Side-chain changes in a minibinder against a Trichoderma CENP-V/GFA domain-containing protein

The target was a CENP-V/GFA domain-containing protein from Trichoderma, possibly a single domain of it.

Target sequence: MAQVQDQPIRRTYKGSCHCGAFAYEIDLTELKTVVDCDCSFCSRKGNLYFLTSKEDNFRVVKGSEESLTSYTFGPGNKIHKFCPNCATSMLSRMPNGPPHLQLLLNVRAIQGIDINRIGRRNIFNSKLDPQYAPPTHKGDVPSSIEGGQLYTGSCHCGAVTVAVSCKPLESGEERIAECSCDICQRNACVWISPNFENVVLSGSEDAIGRYVLTDGLTSKVFCHTCGVNMSSFRNELSEEEILQLTEQDVQAYRRGRARCPINVRTLHGVDVGKLKKIMNKVIPCRLHL

Starting binder sequence: MSKPEINRLLFSQLKSRFEAVAARSERSRRAGDKDGSRPVRQFEQLIRELAELLERVVRTGDDDDDFAISLYELYLQLDHGERLARAQ

Here is the predicted structure of the unmutated complex.
């Protein structure tokens, strides 16, 4: 008897930016493998791409694709799109690609996908863009640290740059953390948390995007032009808000106010894959990094 | 259209573009740049690299995500080669 074995069933999945201003639905079978690109942009964003087909039935259900900010570089053959409010990378289009290979989705923005159960195929697109020169830092050199090292970094387009003094990242002496919260999972950020006097973040007000998280406690800093996530900081609480905290929470708040977390993916010359990282599972993120 | 049929269509389209790049490279050779300073040599290396990638695409077969990723990689290589050809 010819029996149809476990035929793949399409399920409707939802993708959204963190703030919810843009959302889509797509009908997917089981995802087995996604693209992990090493180019100058993707290394800074940490995107993982699913290559869609027309049978996947991508459809916008909230907001519009035109409201996303578009970023291109080099030959301009891919158009990267991110939410201008929260910096979530949503998708990339290749308008001159084959008709069925024109839309790539950032899987990190899709609900219900366990990225730890999906294979990754490395695509070494850095070979096709060998002329990208990391932008130089534009600003002061921060205070040094005994036994430390100066790192410089930037977003992709160079409109926002950073310099940081910290322990050598490969030494294991610096606390390097990923975060399981919704925004950090979408943004694939890798955090170090130096004191603010050891960091200089430089960019015009027009270049610096700021996203205040829903609870009002943390702001994320990103490049308004290219969408690369640069920093995170603890918002100032009113005296009334501080009085509602325990003594432990007040200390955690004061430590957070003294620090300027920096996304290591923005630092030039750093191989993020070689770094010893921990997973920060603080939920809710009221006193998050 | 099934996902395997879509993938075969994409492969056919990319292969046709590869053949066009190869044909342009061969026409340049026959037009007789006799100096030894030759854009054709750059195309010959690229054509070899594209042929190796095409061979890998065929070898991966029509396996869902892996075949689609091989097609994506082939597209990027071909797009790069076409840009080099237009720069002549």
């Amino acid at each position: 008897m010819a029996q149809v074995q476990d035929q793949p069933i399409r399920r409707t999945y939802k993708g959204s930016c963190h703030c919810g201003a843009f959302a889509y639905e797509i009908d997917l079978t089981e995802l087995k493998t996604v693209v992990d690109c090493d180019c100058s942009f993707c290394s800074r964003k940490g995107n993982l791409y699913f290559l869609t087909s027309k049978e996947d039935n991508f459809r916008v259900v909230k907001g519009s694709e035109e409201s996303l900010t578009s970023y291109t570089f080099g030959p301009g053959n891919k158009i990267h799109k991110f939410c201008p409010n929260c910096a979530t990378s949503m998708l990339s289009r290749m308008p001159n690609g084959p008709p069925h290979l024109q839309l790539l989705l950032n899987v990190r923005a899709i609900q219900g996908i366990d990225i730890n159960r999906i294979g990754r195929r490395n695509i070494f697109n850095s070979k096709l863009d060998p002329q990208y020169a990391p932008p130089t830092h534009k600003g002061d050199v921060p205070s040094s640290i005994e036994g430390g090292q100066l790192y410089t970094g930037s977003c992709h387009c160079g409109a926002v740059t950073v310099a940081v003094s910290c322990k050598p990242l490969e030494s294991g002496e610096e606390r390097i953390a990923e975060c399981s919260c919704d925004i950090c999972q979408r943004n694939a950020c890798v955090w170090i948390s130096p004191n603010f006097e050891n960091v200089v973040l430089s960019g015009s007000e027009d270049a610096i995007g700021r996203y205040v998280l829903t609870d009002g406690l943390t702001s994320k800093v990103f490049c308004h032009t290219c969408g690369v996530n640069m920093s995170s900081f603890r918002n100032e609480l009113s005296e009334e808000e501080i009085l509602q905290l325990t003594e432990q929470d007040v200390q955690a708040y004061r430590r957070g106010r003294a620090r300027c977390p920096i996304n290591v993916r923005t630092l030039h010359g750093v191989d993020v894959g070689k770094l010893k990282k921990i997973m920060n599972k603080v939920i809710p993120c009221r006193l998050h990094l | 259209m099934s996902k395997p049929e879509i993938n075969r269509l994409l492969f056919s389209q990319l292969k046709s573009r590869f053949e066009a790049v190869a044909a342009r490279s061969e026409r340049s050779r026959r037009a007789g740049d006799k100096d030894g300073s030759r854009p054709v040599r750059q195309f010959e290396q690229l054509i070899r690299e594209l042929a190796e990638l095409l061979e890998r695409v065929v070898r991966t077969g029509d396996d869902d995500d892996d075949f689609a990723i091989s097609l994506y990689e082939l597209y990027l290589q071909l797009d790069h080669g076409e840009r080099l050809a237009r720069a002549q």

All structures and binding outcomes described here were computed, not measured.

The first step changed the binder's L to F at position 14, in helix 1, and S to W at position 70, in helix 3. L14 had grazed target P98, and S70 had hydrogen-bonded to target R121. Computed binding probably went down, and the starting design was retained. F14 rested against P98, but W70 only brushed R121, so losing the hydrogen bond may have outweighed the added contact.

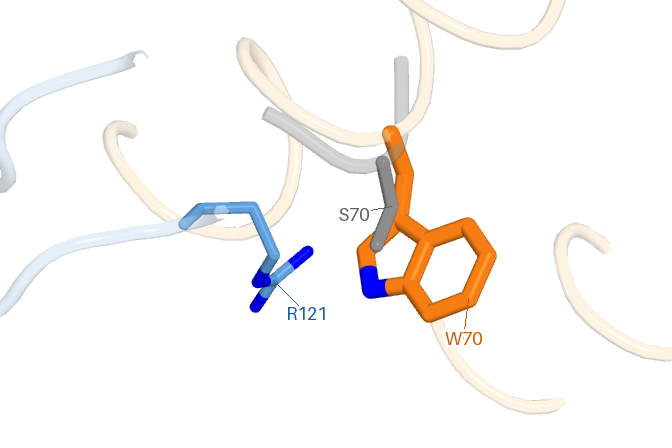
S to W at position 70 beside target R121, with the old side chain gray, the new one orange and target residues blue. Each close-up shows one of several predicted models, with close polar atoms joined by dashes; some don't hold up in repeat predictions, and the text doesn't count them.

The second step combined S to F at position 70 with Y to L at position 72. S70 had bonded to target R121, while Y72 had lain against target V35, L51, M94, L101 and L104 and hydrogen-bonded to K78. The pair was predicted to weaken binding and was dropped. The complex could not be modelled reliably, although neither new side chain could have supplied the original hydrogen bond.

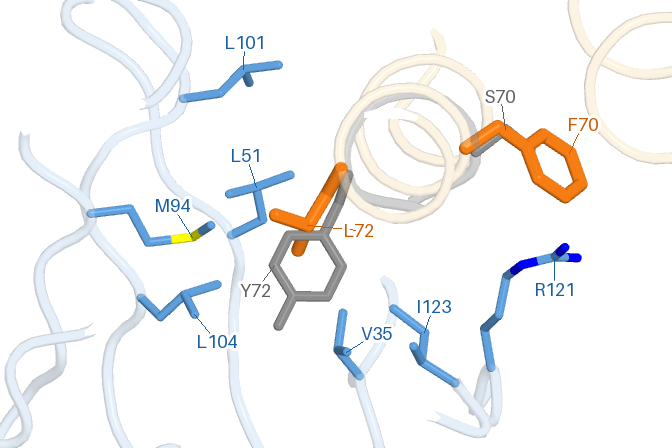
S to F at position 70 and Y to L at position 72, with target V35, L51, M94, L101, L104, R121 and I123.

The third step changed D to L at position 65, early in helix 3, where aspartate had hydrogen-bonded to the target backbone at K32 and T33. This variant scored far below the starting design and was discarded. Its placement was uncertain, but leucine's side chain cannot form hydrogen bonds, which suggested that an anchor had been removed.

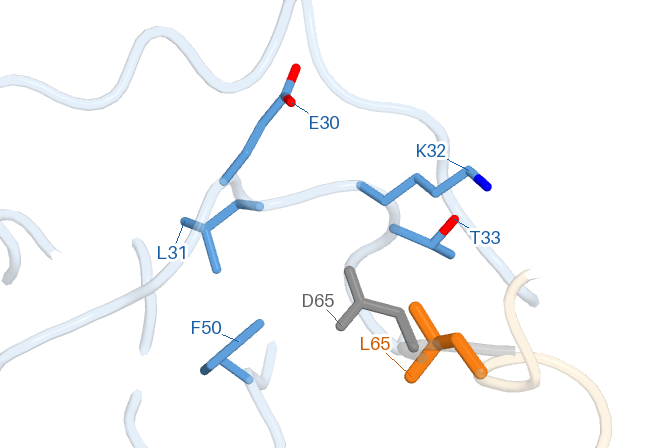
D to L at position 65, with target E30, L31, K32, T33 and F50.

The fourth step changed D to A at position 63, a loop residue without stable target contact, and S to D at position 70, the partner of target R121. Computed binding went up sharply, making this the best design so far. D70 formed a salt bridge with R121, and A63 lightly touched target L31. The binder also shifted, bringing helix 2 against target P98, H100 and L101. Charge pairing was a plausible cause, but neither change was tested alone.

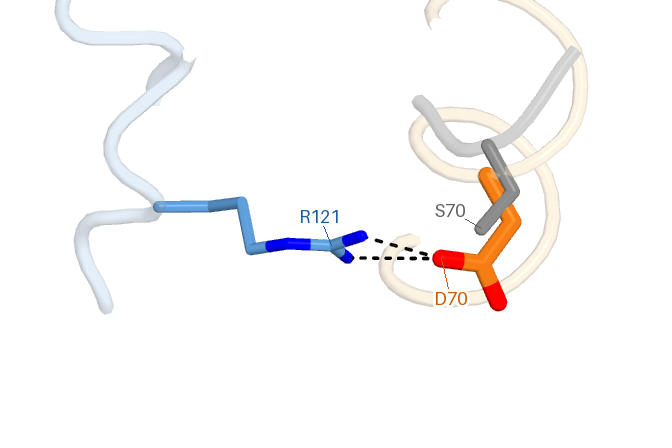
S to D at position 70, with target R121.

The fifth step changed Y to W at position 72 and E to F at position 73. Y72 had met the target's hydrophobic patch around L51 and M94, and E73 had formed a salt bridge with target R121. The variant was predicted to bind far worse than the best design so far and was set aside. Both rings reached more target residues, but the bonds to K78 and R121 disappeared, and the binder moved, losing helix 2 contacts. The added bulk may have unseated it.

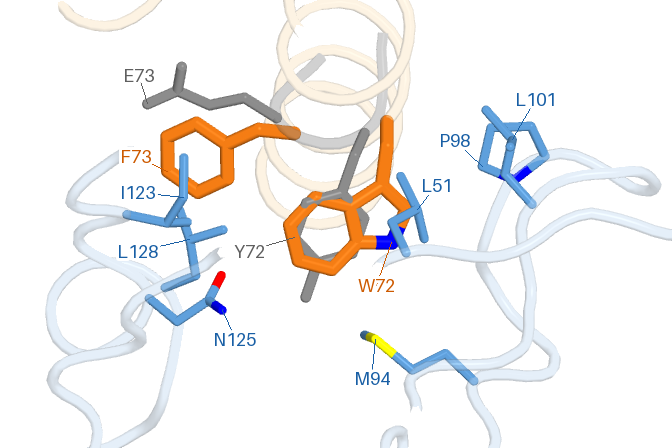
Y to W at position 72 and E to F at position 73, with target L51, M94, P98, L101, I123, N125 and L128.

The sixth step changed only Y to A at position 72, where tyrosine had covered that patch and bonded to target K78. This was predicted to impair binding and was not kept. A72 reached only target L101, and helix 2 again lost contacts, suggesting that the tyrosine helped seat the whole binder.

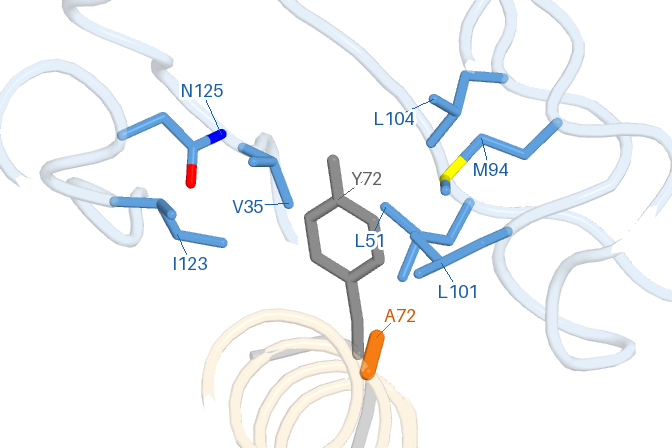
Y to A at position 72, with target V35, L51, M94, L101, L104, I123 and N125.

The seventh step changed E to L at position 82, a helix 3 site with no lasting target contact. The result scored above the best design so far and replaced it. L82 made no stable contact either. Elsewhere, binder E55, A63 and D65 gained contacts with target H100, T29 and F50, respectively, but any effect was indirect and the structure did not explain it.

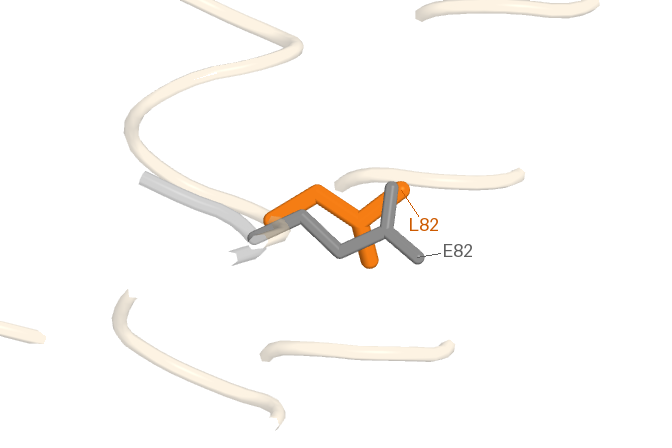
E to L at position 82, with no target residue close enough to be drawn.

The eighth step changed G to H at position 61, a loop residue that had skimmed target Q7 and P8. Computed binding stayed about level, and glycine was retained. H61 lay more fully against both residues, apparently to little benefit.

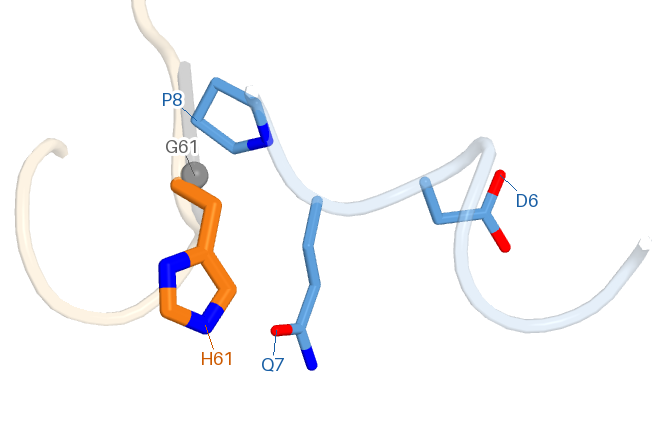
G to H at position 61, with target D6, Q7 and P8.

The ninth step paired D to N at position 66 with Y to A at position 72. D66, in helix 3, had hydrogen-bonded to target T33 and formed a salt bridge with R121, while Y72 had covered the hydrophobic patch. Computed binding went down steeply, and both changes were abandoned. N66 hydrogen-bonded to both partners but lacked the charge, and A72 again reached only L101. The fall exceeded that for A72 alone, hinting that the charge mattered, although the parent designs differed at position 82.

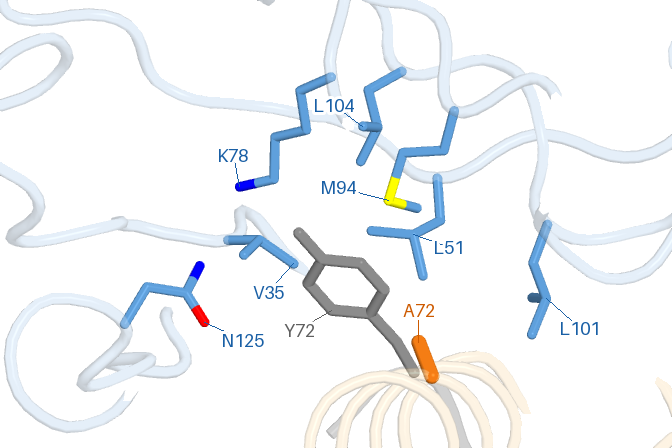
Y to A at position 72, with target V35, L51, K78, M94, L101, L104 and N125.

The tenth step changed G to N at position 61, where glycine had lightly met target Q7 and P8. The variant scored about the same as the best design so far and was not adopted. Like histidine, asparagine added contact with both, suggesting a tolerant, peripheral site.

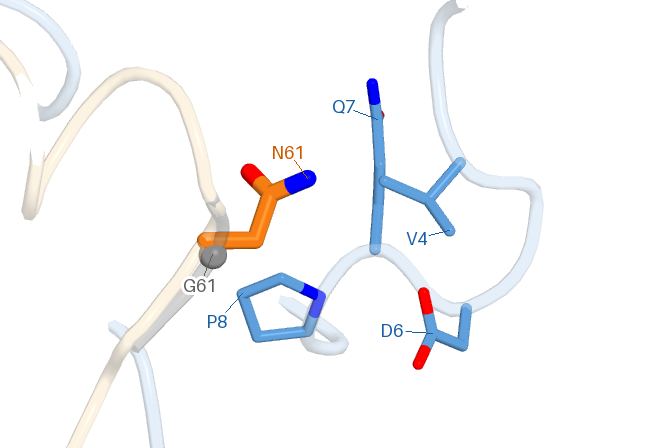
G to N at position 61, with target V4, D6, Q7 and P8.

The eleventh step changed A to L at position 51, in helix 2, and R to M at position 83, in helix 3. A51 had brushed target P98 and P99, and R83 had leaned on target P75. The pair was predicted to weaken binding greatly and was dropped. L51 of the binder pressed against P98, M83 nearly lost P75, and binder V58 and A63 lost contacts. Either change could have been responsible.

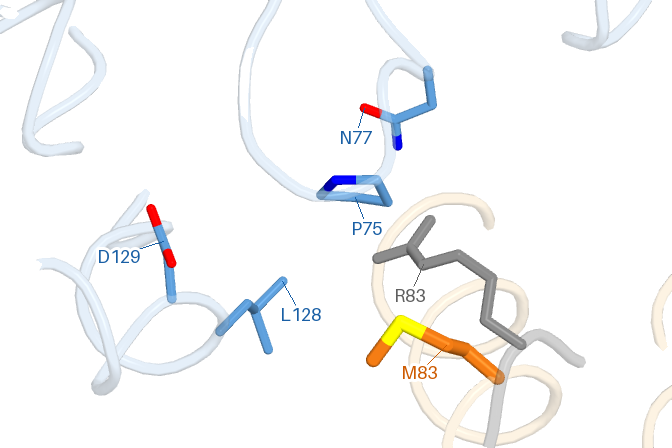
R to M at position 83, with target P75, N77, L128 and D129.

The twelfth step changed A to I at position 51, beside the same prolines, and D to V at position 79, a helix 3 residue that had grazed target N77. It scored below the best design so far, which was retained. I51 met P98, V79 had no stable partner, and binder A63 again lost contacts. A larger residue at 51 may have nudged the binder away, though it was never tested alone.

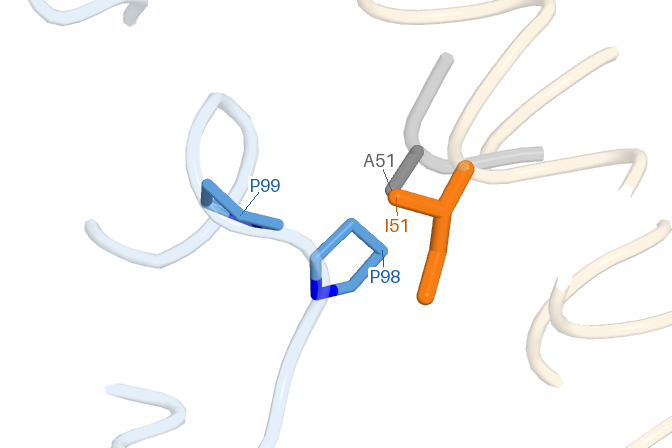
A to I at position 51, with target P98 and P99.

The thirteenth step changed D to E at position 70 and Y to L at position 75, both in helix 3. D70 had paired with target R121, while Y75 had lain along target M94, G97, P98 and L101 and hydrogen-bonded to the N96 backbone. The variant was predicted to bind worse and was discarded. E70 scarcely reached R121, binder D66 lost its salt bridge too, and L75 kept only P98 and L101. Either the longer acid or the missing ring could have accounted for this.

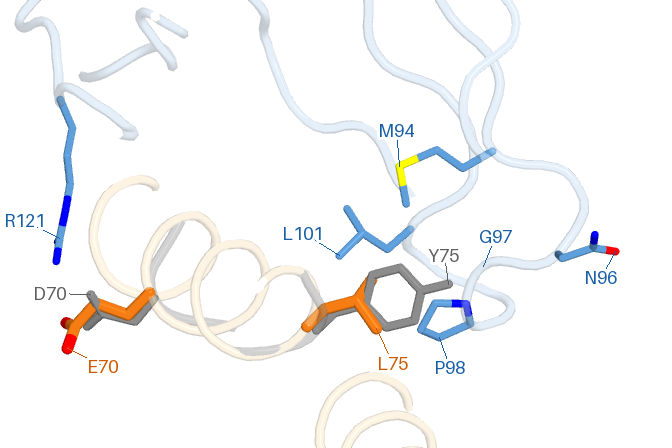
D to E at position 70 and Y to L at position 75, with target M94, N96, G97, P98, L101 and R121.

The fourteenth step changed L to I at position 71, a helix 3 residue in faint contact with target L101. Computed binding hardly moved, and leucine stayed. I71 had no stable target contact, consistent with a marginal role at the interface.

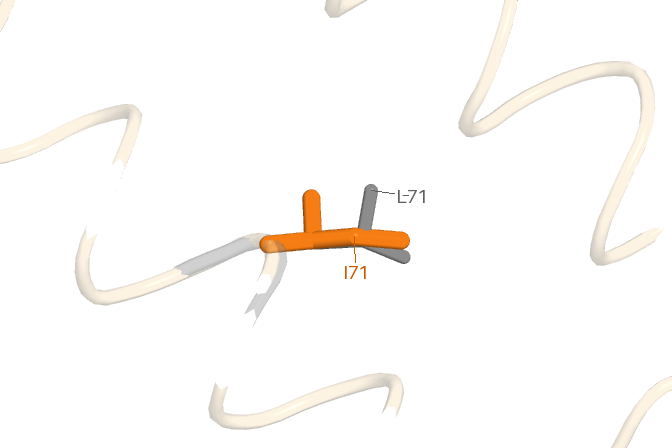
L to I at position 71, with no target residue close enough to be drawn.

The fifteenth step changed L to E at position 76, in helix 3, where leucine had skirted target K78, I123, N125 and L128. The variant was predicted to bind about as well and was not kept. E76 formed a salt bridge with K78, while binder Y72 switched its hydrogen bond from K78 to N125, so gains and losses may have cancelled.

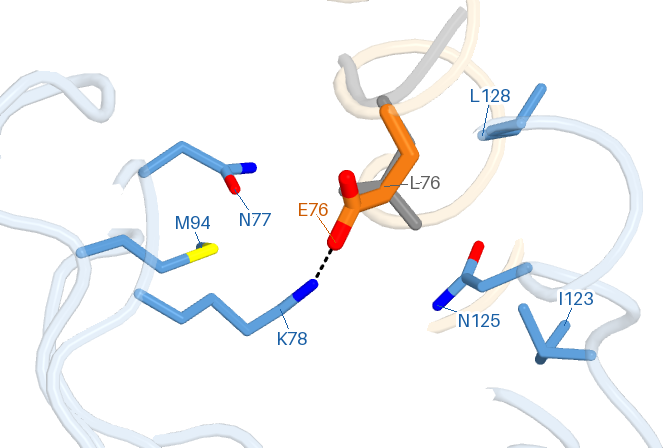
L to E at position 76, with target N77, K78, M94, I123, N125 and L128.

The sixteenth step changed E to R at position 73, where glutamate had paired with target R121 and rested on I123. Computed binding was essentially unchanged, and glutamate was retained. R73 kept the I123 contact without the salt bridge, which seemed dispensable, perhaps because binder D66 and D70 also engaged R121.

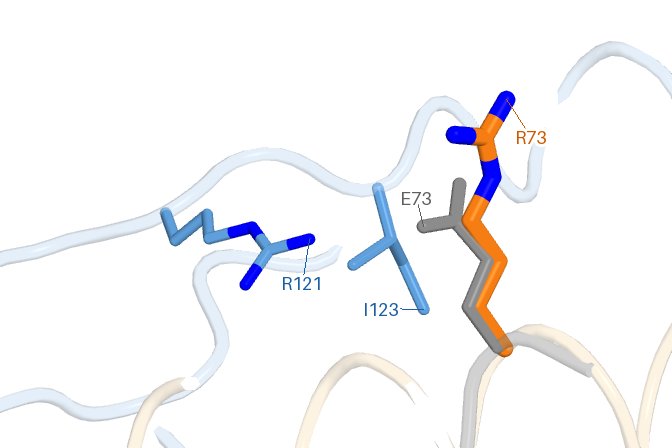
E to R at position 73, with target R121 and I123.

The best design overall came from the seventh step and carried D to A at position 63, S to D at position 70 and E to L at position 82. It was predicted to bind far better than the starting design, with a confidently modelled interface.

Final binder sequence: MSKPEINRLLFSQLKSRFEAVAARSERSRRAGDKDGSRPVRQFEQLIRELAELLERVVRTGDADDDFAIDLYELYLQLDHGLRLARAQ

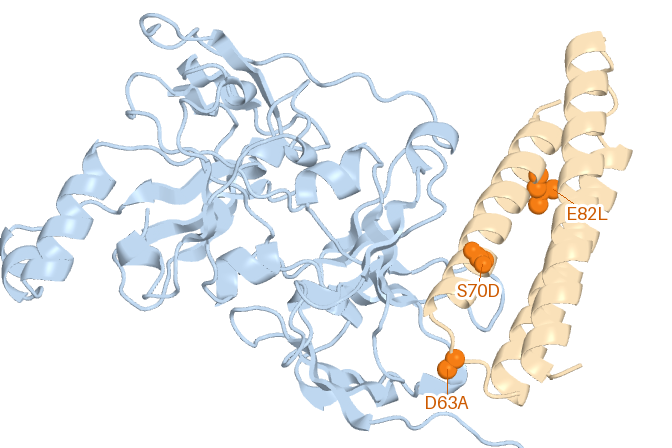
The final complex, with the target pale blue, the binder pale orange and side chains differing from the start as orange spheres.

Overall, the predictions favored an interface carried by binder helix 3. They favored aspartate at 65 for the target's K32 and T33 backbone and, less certainly, aspartates at 66 and 70 around target R121. Tyrosine at 72 suited the target's hydrophobic patch while bonding to K78. Binder I69 and Y75 supplied further hydrophobic contact, although I69 was never varied and Y75 never alone. Positions 61, 71, 73 and 76 tolerated the single changes tried, and leucine was favored at 82 for unexplained reasons. The predictions argued against a hydrophobic residue at 65 or the loss of tyrosine at 72 and, from paired changes only, against aromatic rings at 70 or larger side chains at 51.